# Side-chain replacements in a minibinder against EthD

The target is the ethyl tert-butyl ether degradation protein EthD from Spongiibacteraceae.

Target sequence: MIKVSLMYPYSPDGKFDHEYYKNRHLPLIQEKMGRSCLKYTIDRGVCGDAPNTNPLYIACCHIYSDSIESFYAGFGPRRREIIADVIHYTNISPQMQISDVV

Starting binder sequence: SVEEMAKEMNELLQDWVKFLKKKGYKVVSVKLLPGNRVVFRIIKDGYLYEIHIKVEGRKQTQKRNRKNKELDQLVKLIASLIKMFFHFEEQSN

Predicted starting complex, target first:
Amino acid sequence: MIKVSLMYPYSPDGKFDHEYYKNRHLPLIQEKMGRSCLKYTIDRGVCGDAPNTNPLYIACCHIYSDSIESFYAGFGPRRREIIADVIHYTNISPQMQISDVV
Amino acid sequence: SVEEMAKEMNELLQDWVKFLKKKGYKVVSVKLLPGNRVVFRIIKDGYLYEIHIKVEGRKQTQKRNRKNKELDQLVKLIASLIKMFFHFEEQSN
């Protein structure tokens, strides 16, 4: 099992609509990917490595798939509508990482 | 195919043109050029912005005396999304 992490760095000029992300964007990803998206989680950044500090990421999501190949097969053909939606909830460029779940 | 990729990218660009218009930008043109390069020509507050984005990086050209901070931020996001679109085509083939 792998996970694909999309992480939105905190920035003073960053805007992020957490309600849209949770209620619209991630459900869209699930719809488009079908069975290739086993589950997803959504994080709202709280703080960094010390209290009262800004988080490294204002928001993250983690999309779980059986394999990298399964993720690409689910996301690749349907990616246009998912990618088109990003500007509706943020002006922040995400960082992406694929990890094994060990 | 190259033709299907260009069609999908042009549809993506048109979705973003609709968004820009809602934000009050006048979009003069958006072109997908050879070498995975996209060029936006946008008018805001009487100034013409010509913005060049390339998958391996991006290049901006502006025709005014001051920067538009909101537009620059949005262009940075759009550039990263175009990069994502082309990169996942390679993996899905």

Every structure and binding change described here is a computed prediction, not a measurement.

## Trp16Tyr, Lys44Asp and Glu89Phe

For this binder, combining Trp16Tyr, Lys44Asp and Glu89Phe is predicted to hinder binding. In the binder's first helix, Trp16 rests against target Ile83 and Ile87, while the smaller tyrosine reaches only Ile87. In the second helix, Phe89 lies against target Arg79 but cannot form the salt bridge that Glu89 makes. Both losses plausibly matter, whereas strand position 44 has no lasting target contact. The starting design remains the parent, on which the next variant is built.

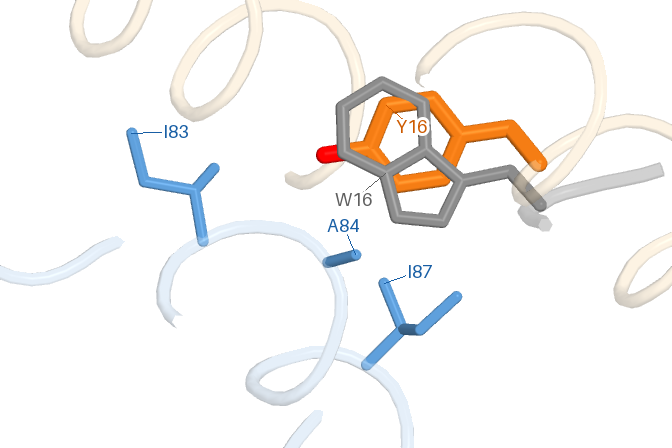
Trp16Tyr beside target Ile83, Ala84 and Ile87, with the old side chain gray, the new one orange and target residues blue. Only one of the repeated predictions is pictured each time, with dashes for its possible hydrogen bonds; the text counts only contacts that most of the models share.

## Asp15Glu, Phe19Ala and Asn68Tyr

Weaker binding to the target is computed for Asp15Glu, Phe19Ala and Asn68Tyr. In the first helix, Glu15 preserves the aspartate's salt bridge to target Arg80 and its contact with Ala84. Phe19 touches target Ile87 and His88, and alanine keeps only Ile87. Binder loop position 68 stays off the target with either side chain. These small contact changes do not reveal which replacement is responsible, and none is kept.

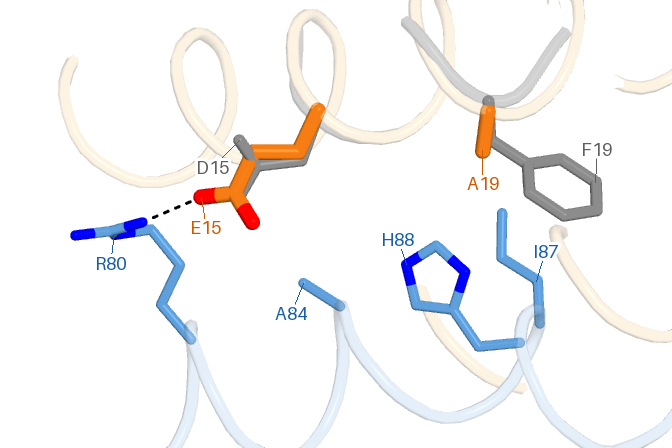
Asp15Glu and Phe19Ala with target Arg80, Ala84, Ile87 and His88.

## Leu81Met, Phe85Gly and Gln91Met

The variant with Leu81Met, Phe85Gly and Gln91Met is predicted to be strongly affinity-lowering. All three sit in the second helix. The methionines retain the old contacts, and Met81 adds target Pro94. Phe85, however, covers target Arg79 and Ile83, which glycine hardly reaches. Removing the ring probably leaves a gap, and glycine also tends to destabilize helices. The parent stays.

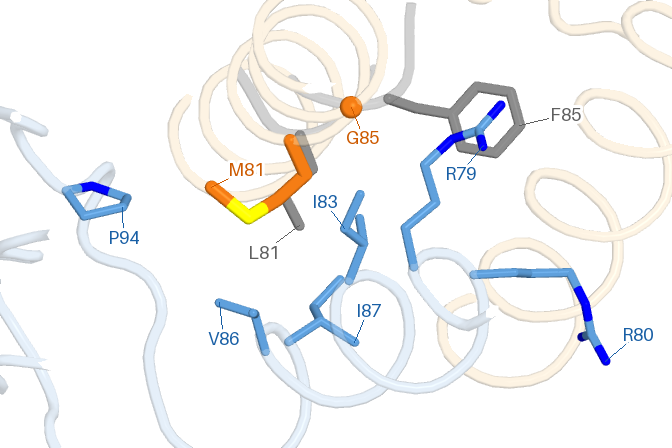
Leu81Met and Phe85Gly near target Arg79, Ile83, Val86 and Pro94.

## Lys76His, Leu77Met and Phe85Asp

Together, Lys76His, Leu77Met and Phe85Asp are expected to hinder binding severely. The backbone hydrogen bond to target Ser93 passes from binder position 76 to Met77, which lets go of target Val86. Asp85 forms salt bridges with target Arg79 and Arg80 but abandons Ile83, while binder Asp15 loses its own bridge to Arg80. The new charge pairs seem a poor exchange for nonpolar packing, and the parent is unchanged.

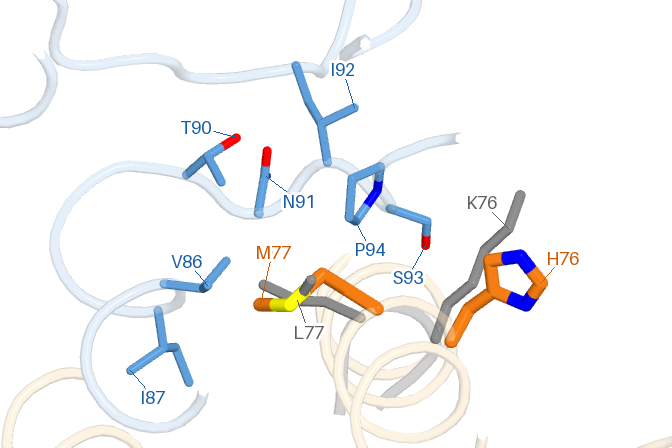
Leu77Met and Lys76His with target Val86, Ile87 and the loop from Thr90 to Pro94.

## Trp16Phe, Phe19Tyr and Lys23Gln

Essentially unaltered binding is computed for Trp16Phe, Phe19Tyr and Lys23Gln, all in the first helix. Phe16 keeps target Ile87 but loses Ile83. Tyr19 gives up target His88 and gains a hydrogen bond to the backbone of Ile87. Neither residue at binder position 23 engages the target consistently. Gains and losses may cancel, and the parent is retained.

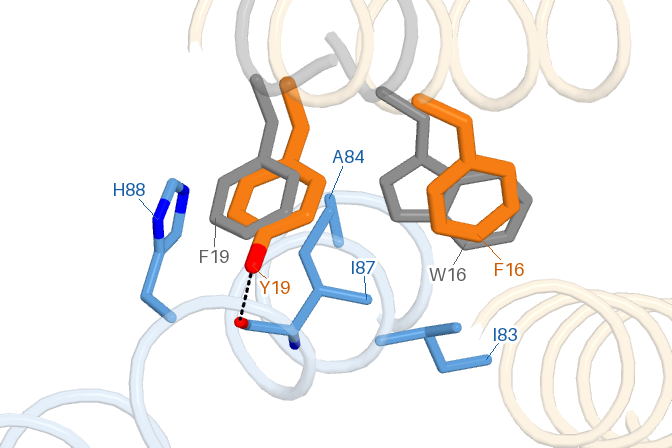
Trp16Phe and Phe19Tyr beside target Ile83, Ala84, Ile87 and His88.

## Glu11Gln, Leu81Phe and Gln91Glu

The variant carrying Glu11Gln, Leu81Phe and Gln91Glu is modelled as sharply affinity-lowering. It has no reliable placement on the target, so only the old contacts offer clues. Glutamine removes the charge that pairs Glu11 with target Arg80, and phenylalanine may fit poorly where Leu81 meets target Ile83 and Val86. Glu91 puts a charge where the binder touches target Tyr72. The variant is dropped.

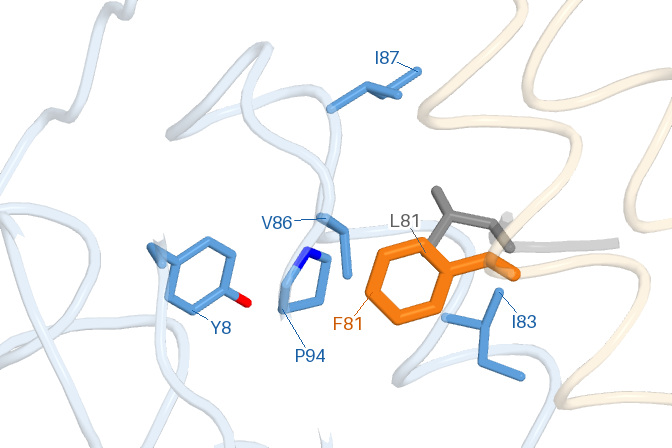
Leu81Phe with target Tyr8, Ile83, Val86, Ile87 and Pro94.

## Leu12Phe, Leu77His and Phe85Tyr

In this binder, Leu12Phe, Leu77His and Phe85Tyr are predicted to impair binding greatly. Phe12 holds target Arg80 and Ile83 but loses Ala84. His77 hydrogen-bonds to the backbone of target Thr90 and no longer touches Val86, while Tyr85 keeps the old contacts and adds target Arg80. Replacing two leucines with rigid rings, one of them polar, may spoil the fit against the target's nonpolar helix face. The parent stands.

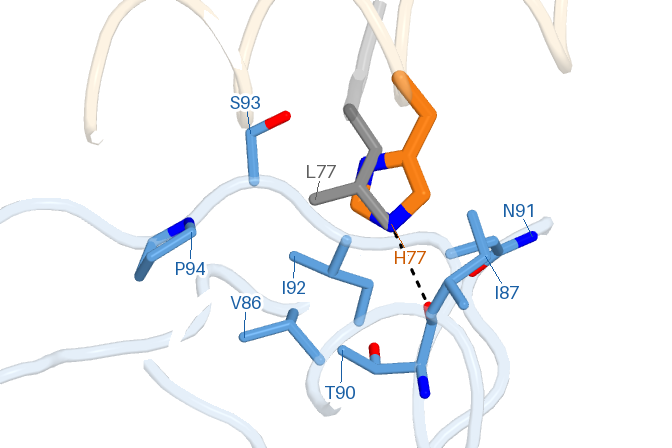
Leu77His near target Val86, Ile87, Thr90, Asn91 and Ile92.

## Leu77Ile, Met84Tyr and Gln91Glu

Much weaker binding is computed for Leu77Ile, Met84Tyr and Gln91Glu. The flexible Met84 lies against target Ile83 and Met96, whereas tyrosine leaves both and hydrogen-bonds to the backbone of target Pro94. Ile77 trades target Val86 for Ile92, and Glu91 only grazes target Tyr72. Poorer packing along the second helix is a likely cause, and nothing is carried forward.

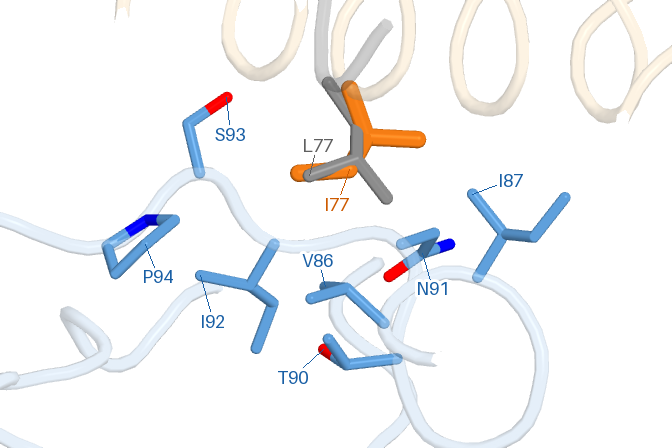
Leu77Ile beside target Val86, Ile87, Asn91 and Ile92.

## Glu8Arg, Gln91Glu and Ser92Trp

The Glu8Arg, Gln91Glu and Ser92Trp variant is predicted to be affinity-lowering. In the first helix, Glu8 pairs with target Arg80; arginine breaks that bridge and brings a positive charge close to target Arg79. Glu91 loses target Tyr72, although Trp92, in the binder's tail, settles against target Ile68 and Tyr72. Charge repulsion may help to outweigh that added packing. The parent is kept.

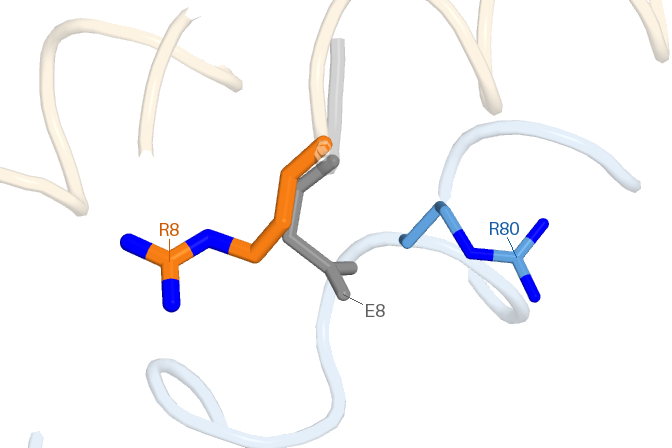
Glu8Arg with target Arg80.

## Leu77Ile, Phe85Asp and Gln91Leu

Combining Leu77Ile, Phe85Asp and Gln91Leu is expected to hinder binding greatly. Ile77 and Leu91 keep the parent's contacts. Asp85 again exchanges target Ile83 for salt bridges with Arg79 and Arg80, and binder Glu11 and Leu12 lose their hold on Arg80. This suggests that an acid here sacrifices nonpolar contact and competes for an arginine that already has partners. The parent does not change.

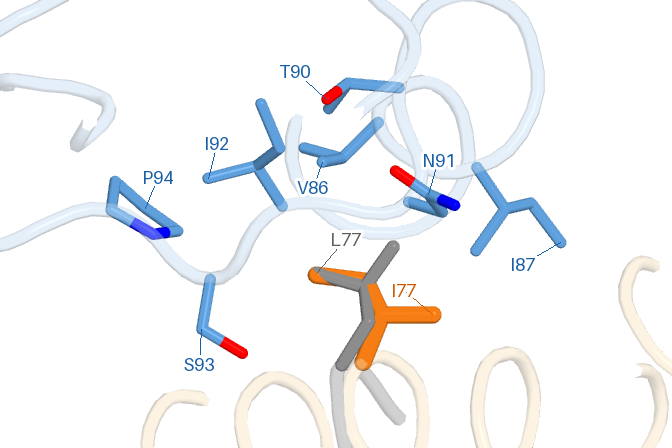
Leu77Ile against target Val86, Ile87 and the loop around Asn91.

## Asp15Glu, Phe19Ala and Val30Ala

Tighter binding to the target is computed for Asp15Glu, Phe19Ala and Val30Ala. Glu15 maintains the contacts with target Arg80 and Ala84, and Ala19 keeps target Ile87 while releasing His88. Binder Lys23 now hydrogen-bonds to the backbone of target Ile87.

The same replacements at 15 and 19 fare worse alongside Asn68Tyr, where that bond does not appear, so context evidently matters. Binder position 30 lies in a strand without stable target contact, and any effect it has is presumably indirect. This variant becomes the parent, with all three replacements.

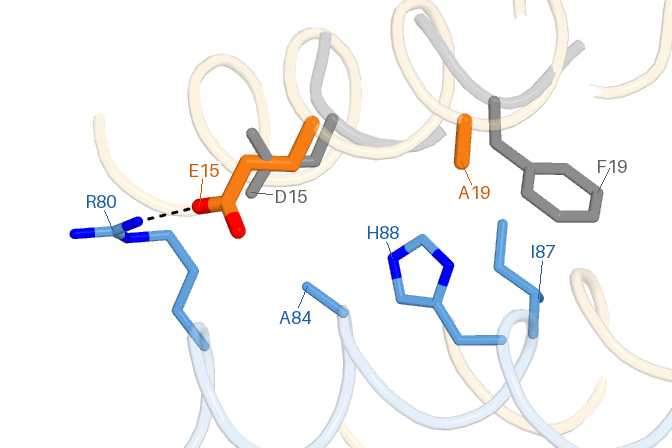
Asp15Glu and Phe19Ala beside target Arg80, Ala84, Ile87 and His88.

## Glu11Gln, Lys23Phe and Leu81Ile

Relative to the new parent, the variant with Glu11Gln, Lys23Phe and Leu81Ile is modelled as strongly affinity-lowering. Gln11 loses the salt bridge to target Arg80. Phe23 cannot make lysine's hydrogen bond and instead lies against target Lys15, His88, Tyr89 and Thr90. Ile81 keeps the leucine's partners, but the binder shifts, and its Leu12 leaves target Arg80 and Ile83. The new contacts apparently fail to repay those lost, so the variant is set aside.

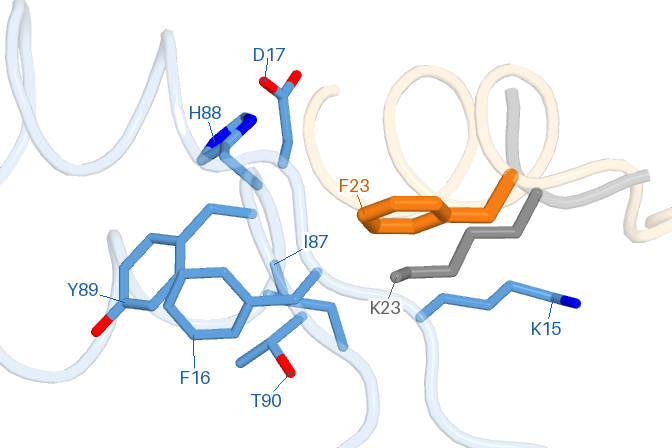
Lys23Phe near target Lys15, His88, Tyr89 and Thr90, with the old binder superimposed on the new pose.

## Glu15Asp, Ala19Tyr and Lys83Arg

For this binder, Glu15Asp, Ala19Tyr and Lys83Arg are predicted to hinder binding severely. Asp15 has the same partners as glutamate, and binder position 83 stays out of the interface. Tyr19 reaches target His88 and hydrogen-bonds to the backbone of Ile87, while binder Lys23 loses its bond there. Asp15 and Tyr19 are tolerated together in an earlier variant, and the contacts do not explain so large a drop. The parent stays.

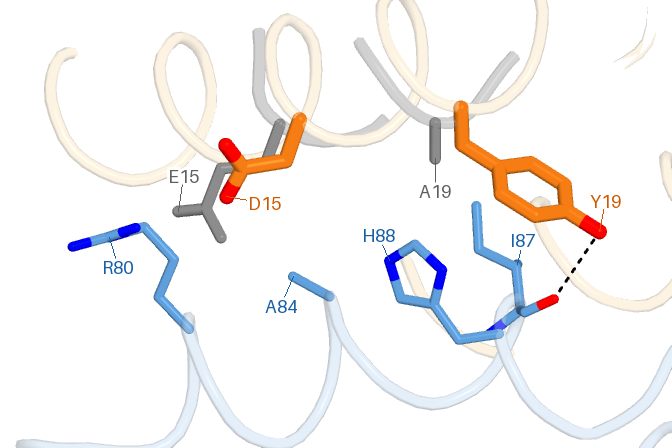
Ala19Tyr and Glu15Asp with target Arg80, Ala84, Ile87 and His88.

## Glu8Met, Glu70Arg and Asn93Tyr

Far weaker binding is computed for Glu8Met, Glu70Arg and Asn93Tyr. The bound arrangement is too uncertain to give new contacts. Judging from the parent, Met8 forfeits a salt bridge to target Arg80, and Arg70, in the second helix, may repel nearby target Lys15. The binder's terminal Asn93 has no persistent contact to lose. None of the three is kept.

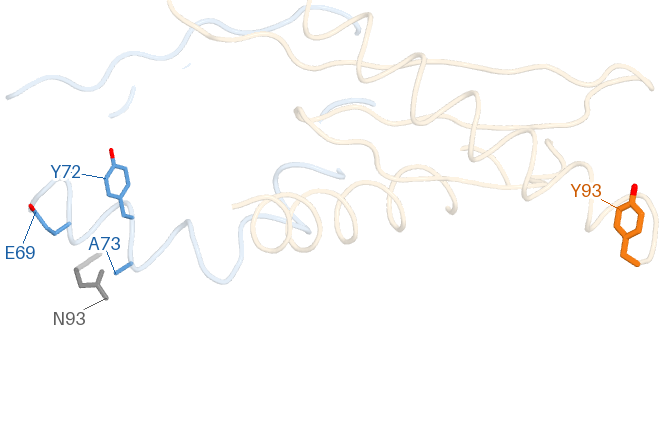
Asn93Tyr near target Glu69, Tyr72 and Ala73, with the variant overlaid on the parent's pose.

## Trp16Phe, Leu77Trp and Gln91Leu

The variant combining Trp16Phe, Leu77Trp and Gln91Leu is predicted to lower affinity sharply. In this parent, Trp16 touches target Ile83, Ala84 and Ile87, and phenylalanine holds none of them. Trp77 trades target Thr90 for Ile92, while Leu91 stays on target Tyr72. Binder Lys23 and Lys69 also lose their polar links to target Ile87 and Asp13, respectively. Since Phe16 also occurs in a neutral variant, the bulk of Trp77 is a reasonable suspect. The parent is retained.

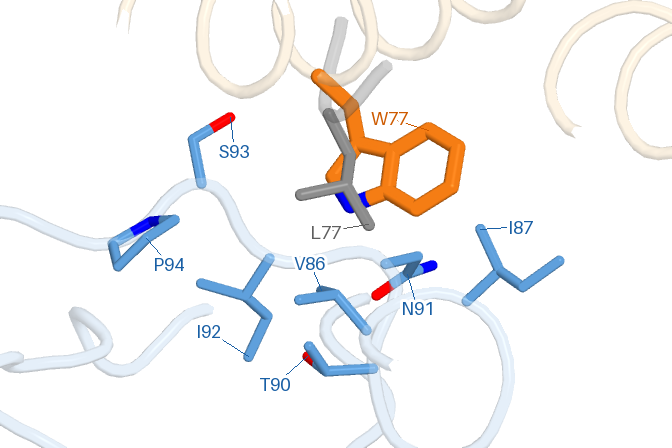
Leu77Trp beside target Val86, Ile87, Thr90, Asn91 and Ile92.

## Glu8Asp, Leu74Ile and Met84Arg

Together, Glu8Asp, Leu74Ile and Met84Arg are expected to impair binding greatly. No dependable structure of the complex emerges. Arginine would bring a charge to where Met84 meets the nonpolar target residues Ile83 and Met96, which is probably costly. The shorter Asp8 might also reach target Arg80 less easily, and Ile74 might alter the leucine's fit on target Ile87. The parent is unchanged.

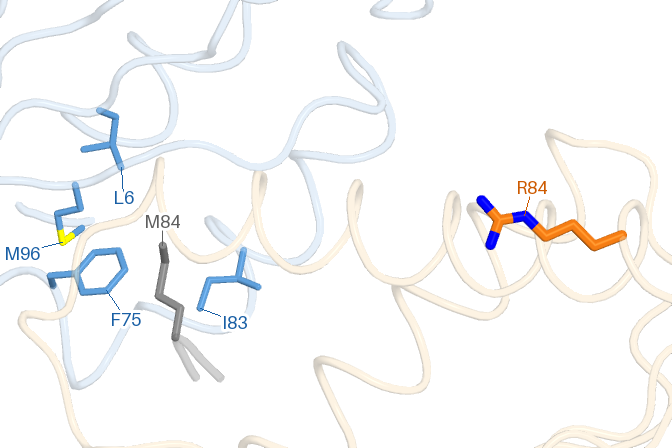
Met84Arg among target Leu6, Phe75, Ile83 and Met96, with the variant overlaid on the parent's pose.

## Gln62Leu, Gln73Arg and Val75Met

Tighter binding is computed for Gln62Leu, Gln73Arg and Val75Met. In the second helix, Gln73 touches only target Asn91. The longer arginine keeps that contact, hydrogen-bonds to target Ser11 and lies against Asp13. Nearby, binder Glu70 gains a salt bridge with target Lys15. Target Ile87 loses binder Trp16 and Leu77 but gains packing from Lys23.

Binder positions 62 and 75 make no regular target contact, so Arg73 is the likeliest contributor, although no variant isolates it. All three replacements are kept.

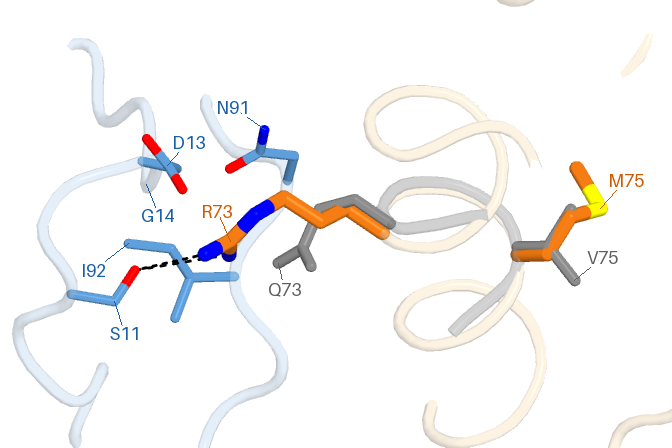
Gln73Arg and Val75Met with target Ser11, Asp13, Gly14, Asn91 and Ile92.

## The resulting design

The best design carries Asp15Glu, Phe19Ala, Val30Ala, Gln62Leu, Gln73Arg and Val75Met, and is predicted to bind better than the starting binder.

Its sequence: SVEEMAKEMNELLQEWVKALKKKGYKVVSAKLLPGNRVVFRIIKDGYLYEIHIKVEGRKQTLKRNRKNKELDRLMKLIASLIKMFFHFEEQSN

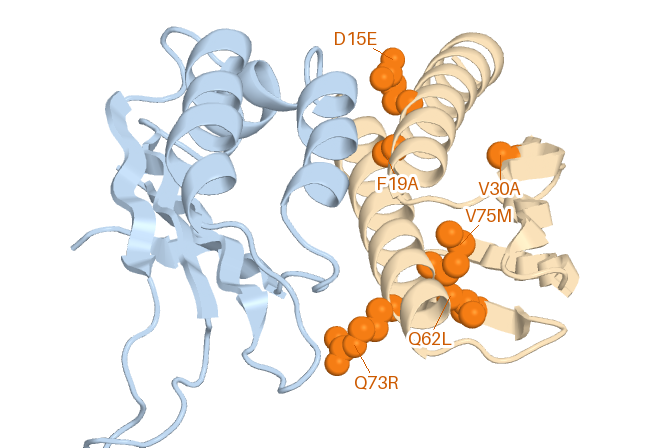
The whole final complex, with the target pale blue, the binder pale orange and side chains that differ from the start as orange spheres.

## What EthD wants from a binder

Because the replacements come in groups, preferences at single positions are inferences. The predictions favor a nonpolar core on the binder's second helix: Leu77 and Leu81 against target Val86, Met84 and Phe85 against target Ile83, and the never-varied Phe88 among target Phe71, Tyr72, Phe75 and Met96. Binder Leu12 and Leu74 extend this surface over target Ile83 and Ile87.

Around the core, the predictions favor complementary polar groups. Binder glutamates at 8, 11 and 89 pair with target Arg80 and Arg79, Lys23 donates a hydrogen bond to the backbone of target Ile87, and neutral Gln91 rests on target Tyr72. Binder Lys69, Glu70 and Arg73 engage the target loop containing Ser11, Asp13 and Lys15. Binder position 19 can be as small as alanine, depending on context.

The predictions argue against removing the acids that face the target's arginines, and against adding charge, bulk or gaps to the core. Every variant that alters binder position 77, 81, 84 or 85 fares far worse, even when it gains hydrogen bonds or salt bridges.